Antibody Fv design against an anti-sigma factor antagonist from Ectothiorhodospiraceae

Target sequence: MPLTTSYSDEDGELIIRISGQFDFGLHRDFRDAYRNATGVRRFVVDLADTEYMDSSALGMLLLLREHAESHSSQVELRNVSGELERILRIANFHQLFPMRN

Starting heavy chain (HC) and light chain (LC), each numbered sequentially: VH: QVQLVQSGAEVRKPGASVKVSCKASGDNFILLVISWVRQAPGQGLEWMGSISALFGRAAYAQKFQGRVTITADESTSTAYMELSSLRSEDTAIYYCARGTVLRLYFDSWGKGTLVTVSS VL: DIQMTQSPSTLSASIGDRVTITCRASEGIDGVLAWYQQKPGKAPKLLIYKASSLESGAPSRFSGSGSGTDFTLTISSLQPDDFATYYCQQALEPPYTFGGGTKLEIK

Predicted structure:
Amino acid sequence: MPLTTSYSDEDGELIIRISGQFDFGLHRDFRDAYRNATGVRRFVVDLADTEYMDSSALGMLLLLREHAESHSSQVELRNVSGELERILRIANFHQLFPMRN
Amino acid sequence: QVQLVQSGAEVRKPGASVKVSCKASGDNFILLVISWVRQAPGQGLEWMGSISALFGRAAYAQKFQGRVTITADESTSTAYMELSSLRSEDTAIYYCARGTVLRLYFDSWGKGTLVTVSS
Amino acid sequence: DIQMTQSPSTLSASIGDRVTITCRASEGIDGVLAWYQQKPGKAPKLLIYKASSLESGAPSRFSGSGSGTDFTLTISSLQPDDFATYYCQQALEPPYTFGGGTKLEIK
């Protein structure tokens, strides 16, 4: 499953896990993971198993952030490492999203 | 302010290839997304493809897949579009346009490069 | 692919008129919609981004609205400089498709 979701009731977190390629092919599934979510305290994008991302992935993250802001929710990136971390830092996403393990 | 400077007009015969350049200045090139948009005489705008130096991959409209190659050279801050197997229907003005990885809307455009394909 | 349908294809109007141009996406695009103005012999120019945000330097008489699949560009009081062709574009996902254009002509 290239994209899975889970909700942590105790933390109020909607976790979106990306496995393999985080590219434009996932845009609909990514949007559907969050667009109808209400009452979410924090959206989490878990990149532990993500092997690649492209520029559309950055756009998808920005759209999630806009959604979260309009719903008074937070967004965080988890398990970012290696080449993905380099890309996100060059694009200054570390200033837009908390990055946690 | 980013300026996009495109190479000059080209005339080609059917079956040939053409390569158009787009030099960007005034911004951090690695953050740019350079897109190629064409406009045939009297016609609308048609997106051909885009590239980001940060990711190194181009995305292409399916109509042009296999005939168009879009590349970027960060050291010269220049993007290229090469269209092969030219037909008379490829006669058009070819624009480059830019957004960034943070803002994908085309907020700066080159002046266009006329490519004429005639026998 | 997301199709963008623009209407009308041609619109005749007088200076001072309120003008509305519409654009419909074949599926929801999350408001990731741009409007461009193009004058003959010139490159397009961004007017509106994110469906309703006015680009820096664009005249305040231009406004955009809409959500989901239905979007509009409005010129509140038409000026001589506004006679041009207008294109919408979805910028959500490749291919970043344009509408067919609306040519705005002086009546």

Nothing here has been tested in an assay, and all structures and effects on binding are a model's predictions.

Candidate 1. Under HC S52D, in CDR-H2, predicted affinity for the target goes up. The original serine makes no lasting contact with the target, whereas the aspartate rests against target S55, a helix residue, and hydrogen bonds to it. Aspartate reaches a little farther than serine, and placing a polar group nearer the target's hydroxyl probably suits this spot. This design becomes the template, the best so far and the base for the next change.

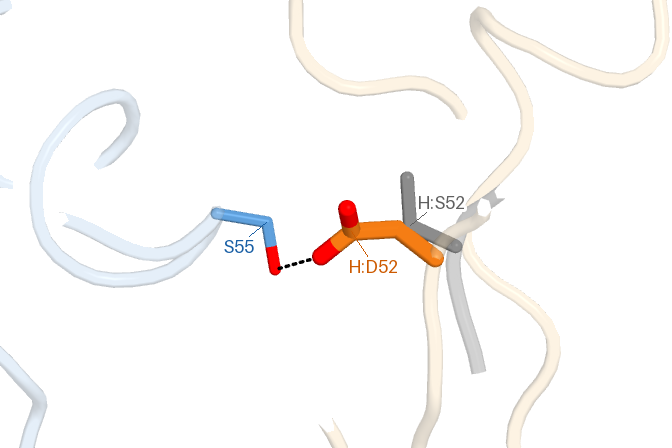
HC S52D beside target S55, with the old side chain in gray, the new one in orange and the target's residues in blue. The close-ups each come from a single predicted structure, whose polar contacts are dashed; the text counts only contacts that most of the models share.

Candidate 2. Of the template and the HC D52V variant, the better predicted binder is the template, by a wide margin. The aspartate hydrogen bonds to target S55, while the valine variant cannot be placed on the target with confidence, so its contacts are unknown. Serine also fails to make that bond without such a penalty, which suggests that the trouble lies in putting a branched, nonpolar side chain next to a polar group. The template keeps D52.

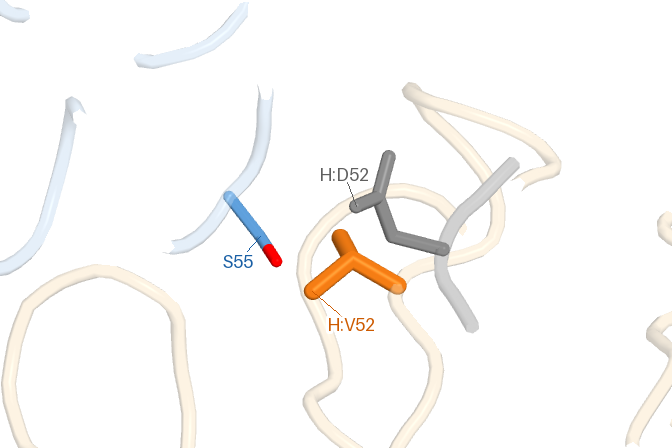
HC D52V, shown with target S55.

Candidate 3. The change is HC L54V, in CDR-H2, and the modelled hold on the target is looser. Leucine lies against target I87 and I90, two hydrophobic side chains one helical turn apart. Valine keeps the contact with I87 but loses I90. Both residues are nonpolar, so the likely difference is reach: valine is one carbon shorter and no longer spans the pair. L54 stays.

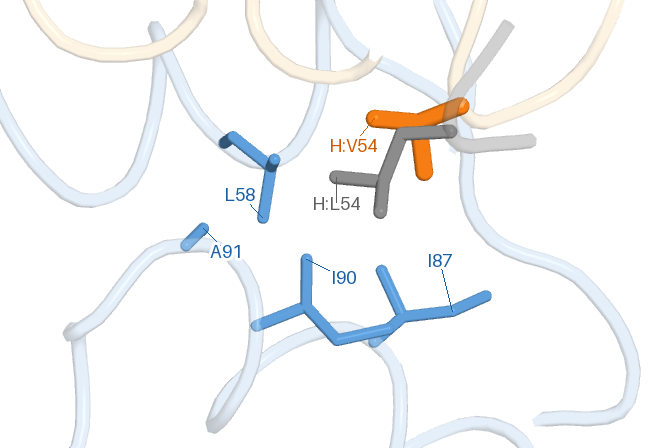
HC L54V among target L58, I87, I90 and A91.

Candidate 4. As a result of HC I30A, in CDR-H1, predicted affinity decreases sharply. In the template the isoleucine only grazes target I90, and the alanine variant has no reliable modelled position on the target. So light a contact does not explain so large a loss. The isoleucine may help support its own loop or the neighboring CDR-H2, but that is conjecture. I30 is retained.

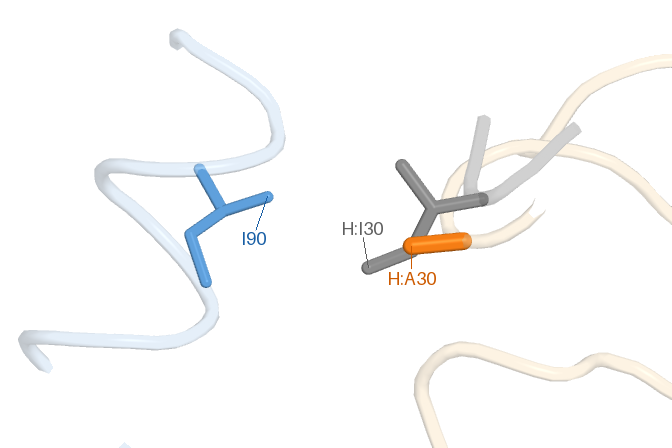
HC I30A, shown with target I90.

Candidate 5. Under LC E93M, in CDR-L3, computed affinity rises. The glutamate sits against target H27 and forms a salt bridge with target R28. Methionine gives up the salt bridge and makes packing contacts with both of these helix residues. On the other chain, HC D52 gains a hydrogen bond to the backbone of target S55.

A flexible, nonpolar side chain can lie along a histidine ring and the carbon stem of an arginine, and it sheds water more cheaply than a carboxylate does. That may outweigh the lost charge pair, though the extra HC bond could also contribute. M93 joins D52 in the template.

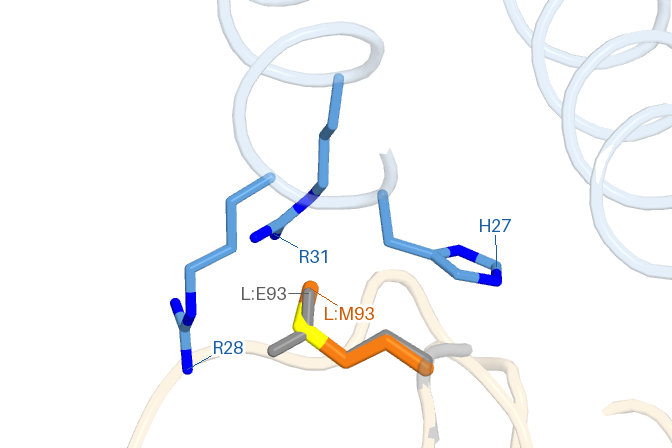
LC E93M near target H27, R28 and R31.

Candidate 6. Between the template and the HC D52N variant, neither is clearly the better predicted binder. The aspartate makes two hydrogen bonds to target S55, one of them to its backbone, while the asparagine only brushes that residue. Nearby, HC R57 trades its contact with target D54 for a salt bridge with target D23, and LC V32 comes to rest on target L63.

These gains may offset the lost bonds. Taken together, the serine, valine and asparagine results suggest that HC 52 does best with a polar side chain about the size of aspartate, and that a negative charge is not essential. The template keeps D52.

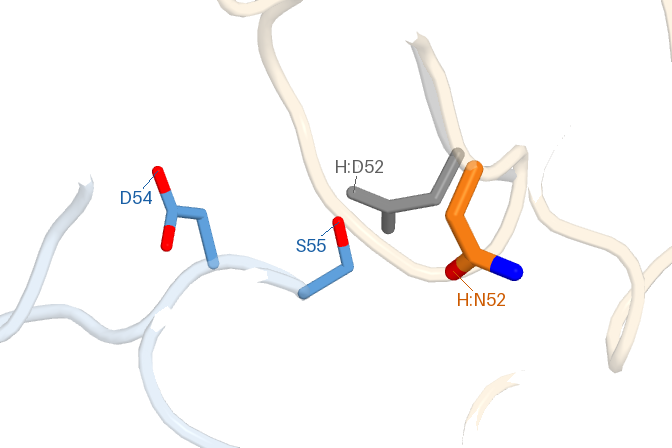
HC D52N beside target D54 and S55.

Candidate 7. The change is HC G99R, in CDR-H3, and the predicted hold on the target is much tighter. Glycine has no stable contact with the target, and even the arginine makes only glancing contact with target S55. The other differences lie elsewhere: HC L104 now packs against target G59 and LC V32 against target L63, while HC I30 loses its packing on target I90.

The arginine's own contact is too slight to account for the gain. Replacing a flexible glycine with a large residue may steady CDR-H3 and seat it better on the helix that carries target G59, where the lack of a side chain lets a leucine approach closely. R99 is carried forward with D52 and M93.

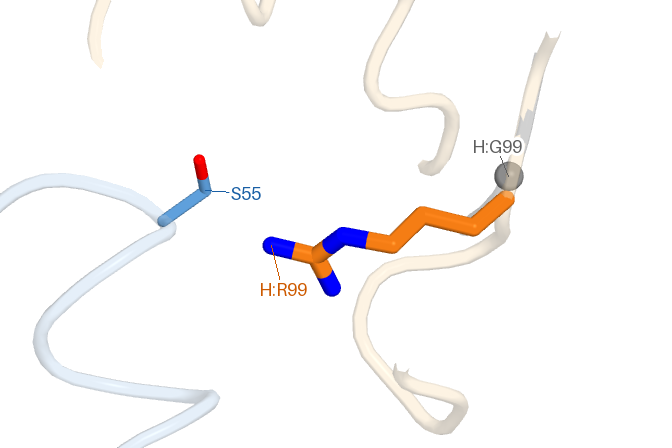
HC G99R, shown with target S55.

Candidate 8. With HC L102M, in CDR-H3, predicted affinity holds. Leucine packs against target F93, and the longer, more flexible methionine keeps that contact while also reaching target N92 and L96. The wider footprint brings no clear benefit, perhaps because covering the aromatic ring is most of what this position has to offer. L102 stays.

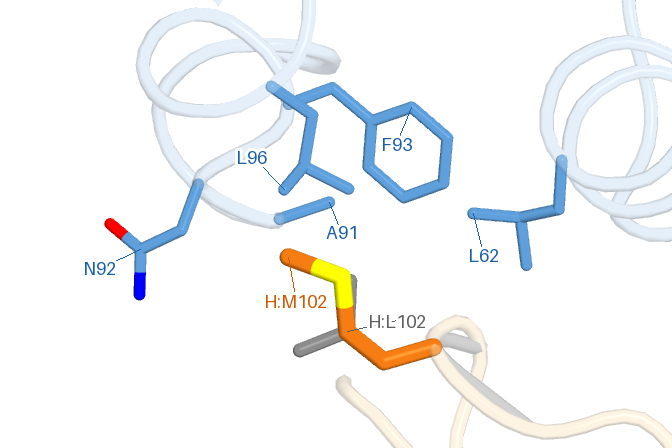
HC L102M among target L62, A91, N92, F93 and L96.

Candidate 9. Under LC P94T, in CDR-L3, modelled affinity holds steady. The proline ring lies against target F24 and H27, whereas threonine touches only H27. Proline is a natural partner for aromatic rings and also restricts the backbone, yet neither its rigidity nor its contact with F24 appears to be critical here. The template keeps P94.

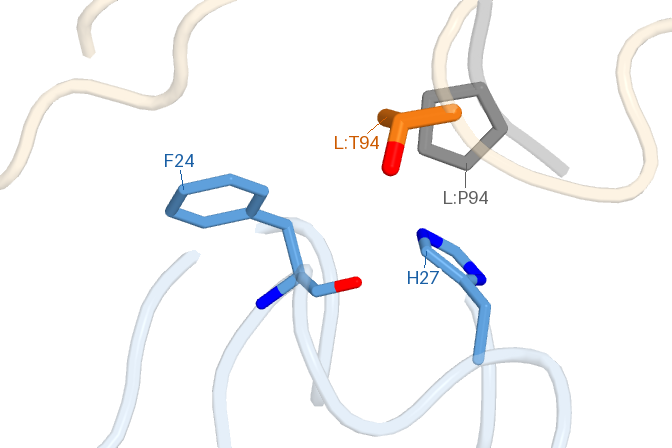
LC P94T beside target F24 and H27.

Candidate 10. Of the template and the LC I29L variant, neither is predicted to bind better. This CDR-L1 residue makes only marginal contact with target R31, whether it is isoleucine or leucine. Position 29 of a light chain commonly points inward to anchor the loop, and two hydrophobic isomers can probably do that about equally well. I29 is retained.

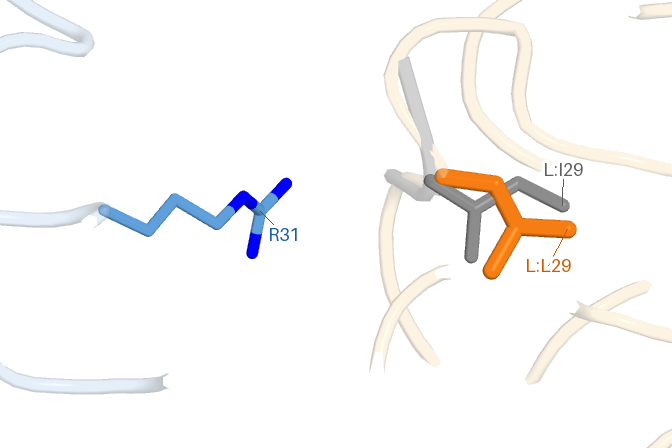
LC I29L, shown with target R31.

Candidate 11. The change is HC L102I, and the computed hold on the target is neither tighter nor looser. Isoleucine packs against target F93 just as leucine does. Moving the branch point closer to the backbone leaves the volume and nonpolar character intact, and this contact seems insensitive to the exact shape. The template is unchanged.

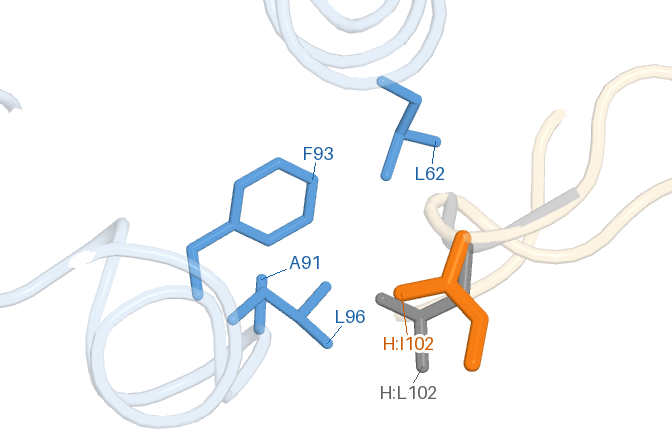
HC L102I near target L62, A91, F93 and L96.

Candidate 12. After LC P94F, predicted affinity remains about level. Phenylalanine meets the same two target residues as proline, F24 and H27. An aromatic ring could in principle stack with either, but the added bulk finds no new partner. With proline, threonine and phenylalanine all faring alike, the position looks permissive. P94 stays.

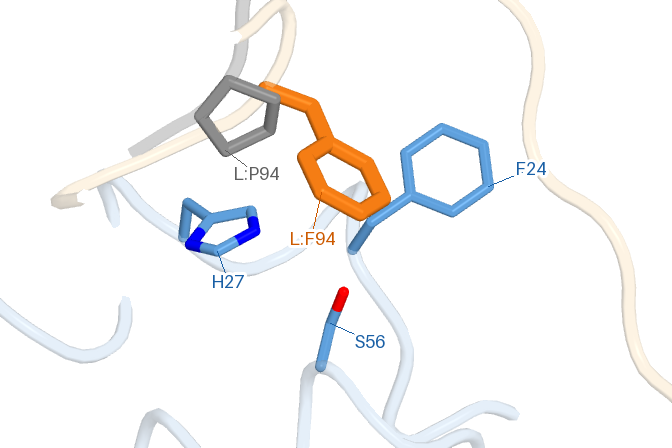
LC P94F near target F24, H27 and S56.

Candidate 13. Under HC L31I, in CDR-H1, expected affinity holds steady. Leucine packs against target I90 and A91, while isoleucine only skims them. At the same time, HC I30 gains packing on target I90 and HC V101 on target A91. The hydrophobic patch therefore stays covered by other binder residues, which plausibly explains the even result. The template keeps L31.

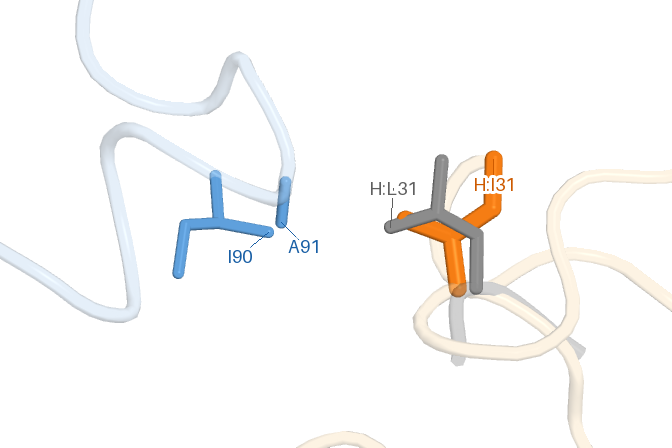
HC L31I beside target I90 and A91.

Candidate 14. Between the template and the LC Y96F variant, the predictions favor neither. The tyrosine, in CDR-L3, is in faint contact with target H27 and S56, and phenylalanine has no consistent contact with the target. The change removes only the hydroxyl group, which makes no hydrogen bond to the target in the template, so there is apparently little to lose. Y96 is retained.

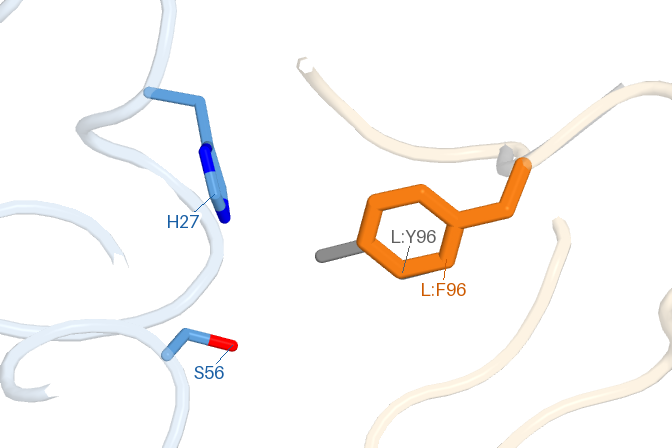
LC Y96F, shown with target H27 and S56.

Candidate 15. The change is HC L102T, and the predicted hold on the target is about the same. Threonine is smaller and more polar than leucine, but it still packs against target F93, presumably through its methyl group. All four residues tried here reach that ring and fare alike, which suggests that a modest nonpolar surface is enough. L102 stays.

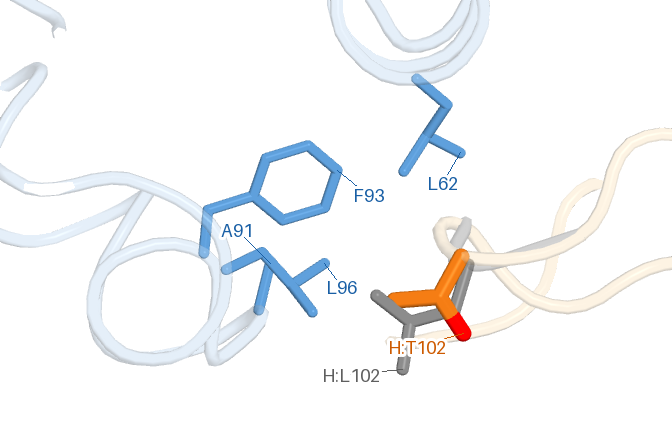
HC L102T among target L62, A91, F93 and L96.

Candidate 16. With HC F55A, in CDR-H2, computed affinity holds. Phenylalanine lies against target M53 and D54, in a loop, and S55, L58 and I87, in helices. Alanine touches only target Y52 and D54. Elsewhere, HC V101 gains a contact with target A91 and HC R57 loses its contact with target D54.

Removing a ring with so many neighbors would ordinarily be costly, and the contacts do not explain why it makes so little difference here. A residue can be central to a modelled interface without the predicted binding depending on it. The template keeps F55.

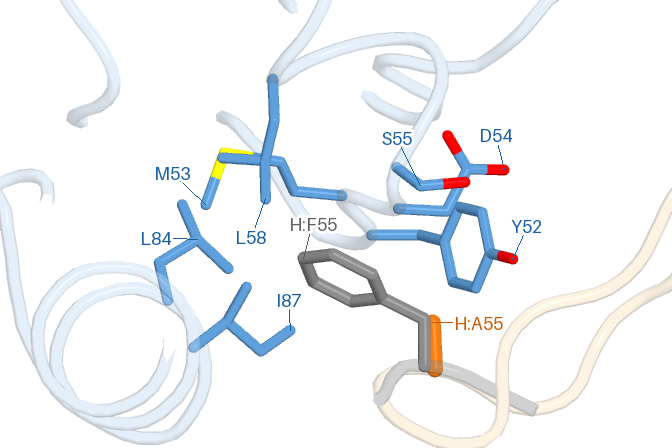
HC F55A among target Y52, M53, D54, S55, L58, L84 and I87.

The best design overall is candidate 7, which carries HC S52D, HC G99R and LC E93M. Its interface is modelled with confidence, and it is predicted to bind far better than the starting design.

Final sequences: VH: QVQLVQSGAEVRKPGASVKVSCKASGDNFILLVISWVRQAPGQGLEWMGSIDALFGRAAYAQKFQGRVTITADESTSTAYMELSSLRSEDTAIYYCARRTVLRLYFDSWGKGTLVTVSS VL: DIQMTQSPSTLSASIGDRVTITCRASEGIDGVLAWYQQKPGKAPKLLIYKASSLESGAPSRFSGSGSGTDFTLTISSLQPDDFATYYCQQALMPPYTFGGGTKLEIK

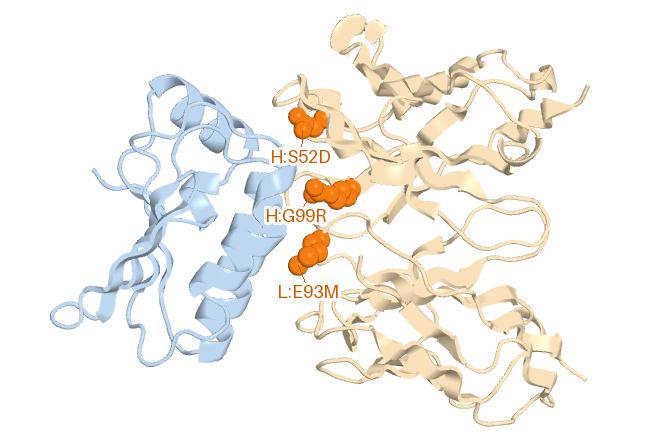
The whole final complex, with the target in pale blue, the binder in pale orange and the side chains that differ from the start as orange spheres.

What the predictions favor against this target is nonpolar coverage of its helices, together with a few well-placed polar groups. Target I87 and I90 call for a hydrophobic side chain long enough to span both, as leucine does at HC 54. Target S55 is best served by a polar residue at HC 52, either aspartate or asparagine. In CDR-H3, arginine is strongly preferred to glycine at HC 99, probably for an indirect reason, and in the final design HC V101 and L104 cover target L58, G59 and L63.

On the LC side, methionine is preferred to glutamate at position 93, against target H27 and R28, even at the price of a salt bridge. The target's arginines still have acidic partners in the final design, with LC E27 pairing with R28 and LC D30 with R31, although neither pair is tested by a change. Target F24 is covered by HC W47, HC A59 and LC P94.

There is latitude at HC 102, where every residue tried reaches target F93, and at LC 94. The single alternatives tried at HC 31, HC 55, LC 29 and LC 96 are also tolerated. The predictions argue against shortening HC L54 to valine, and more strongly against valine at HC 52 or alanine at HC 30, both of which leave the complex without a dependable structure.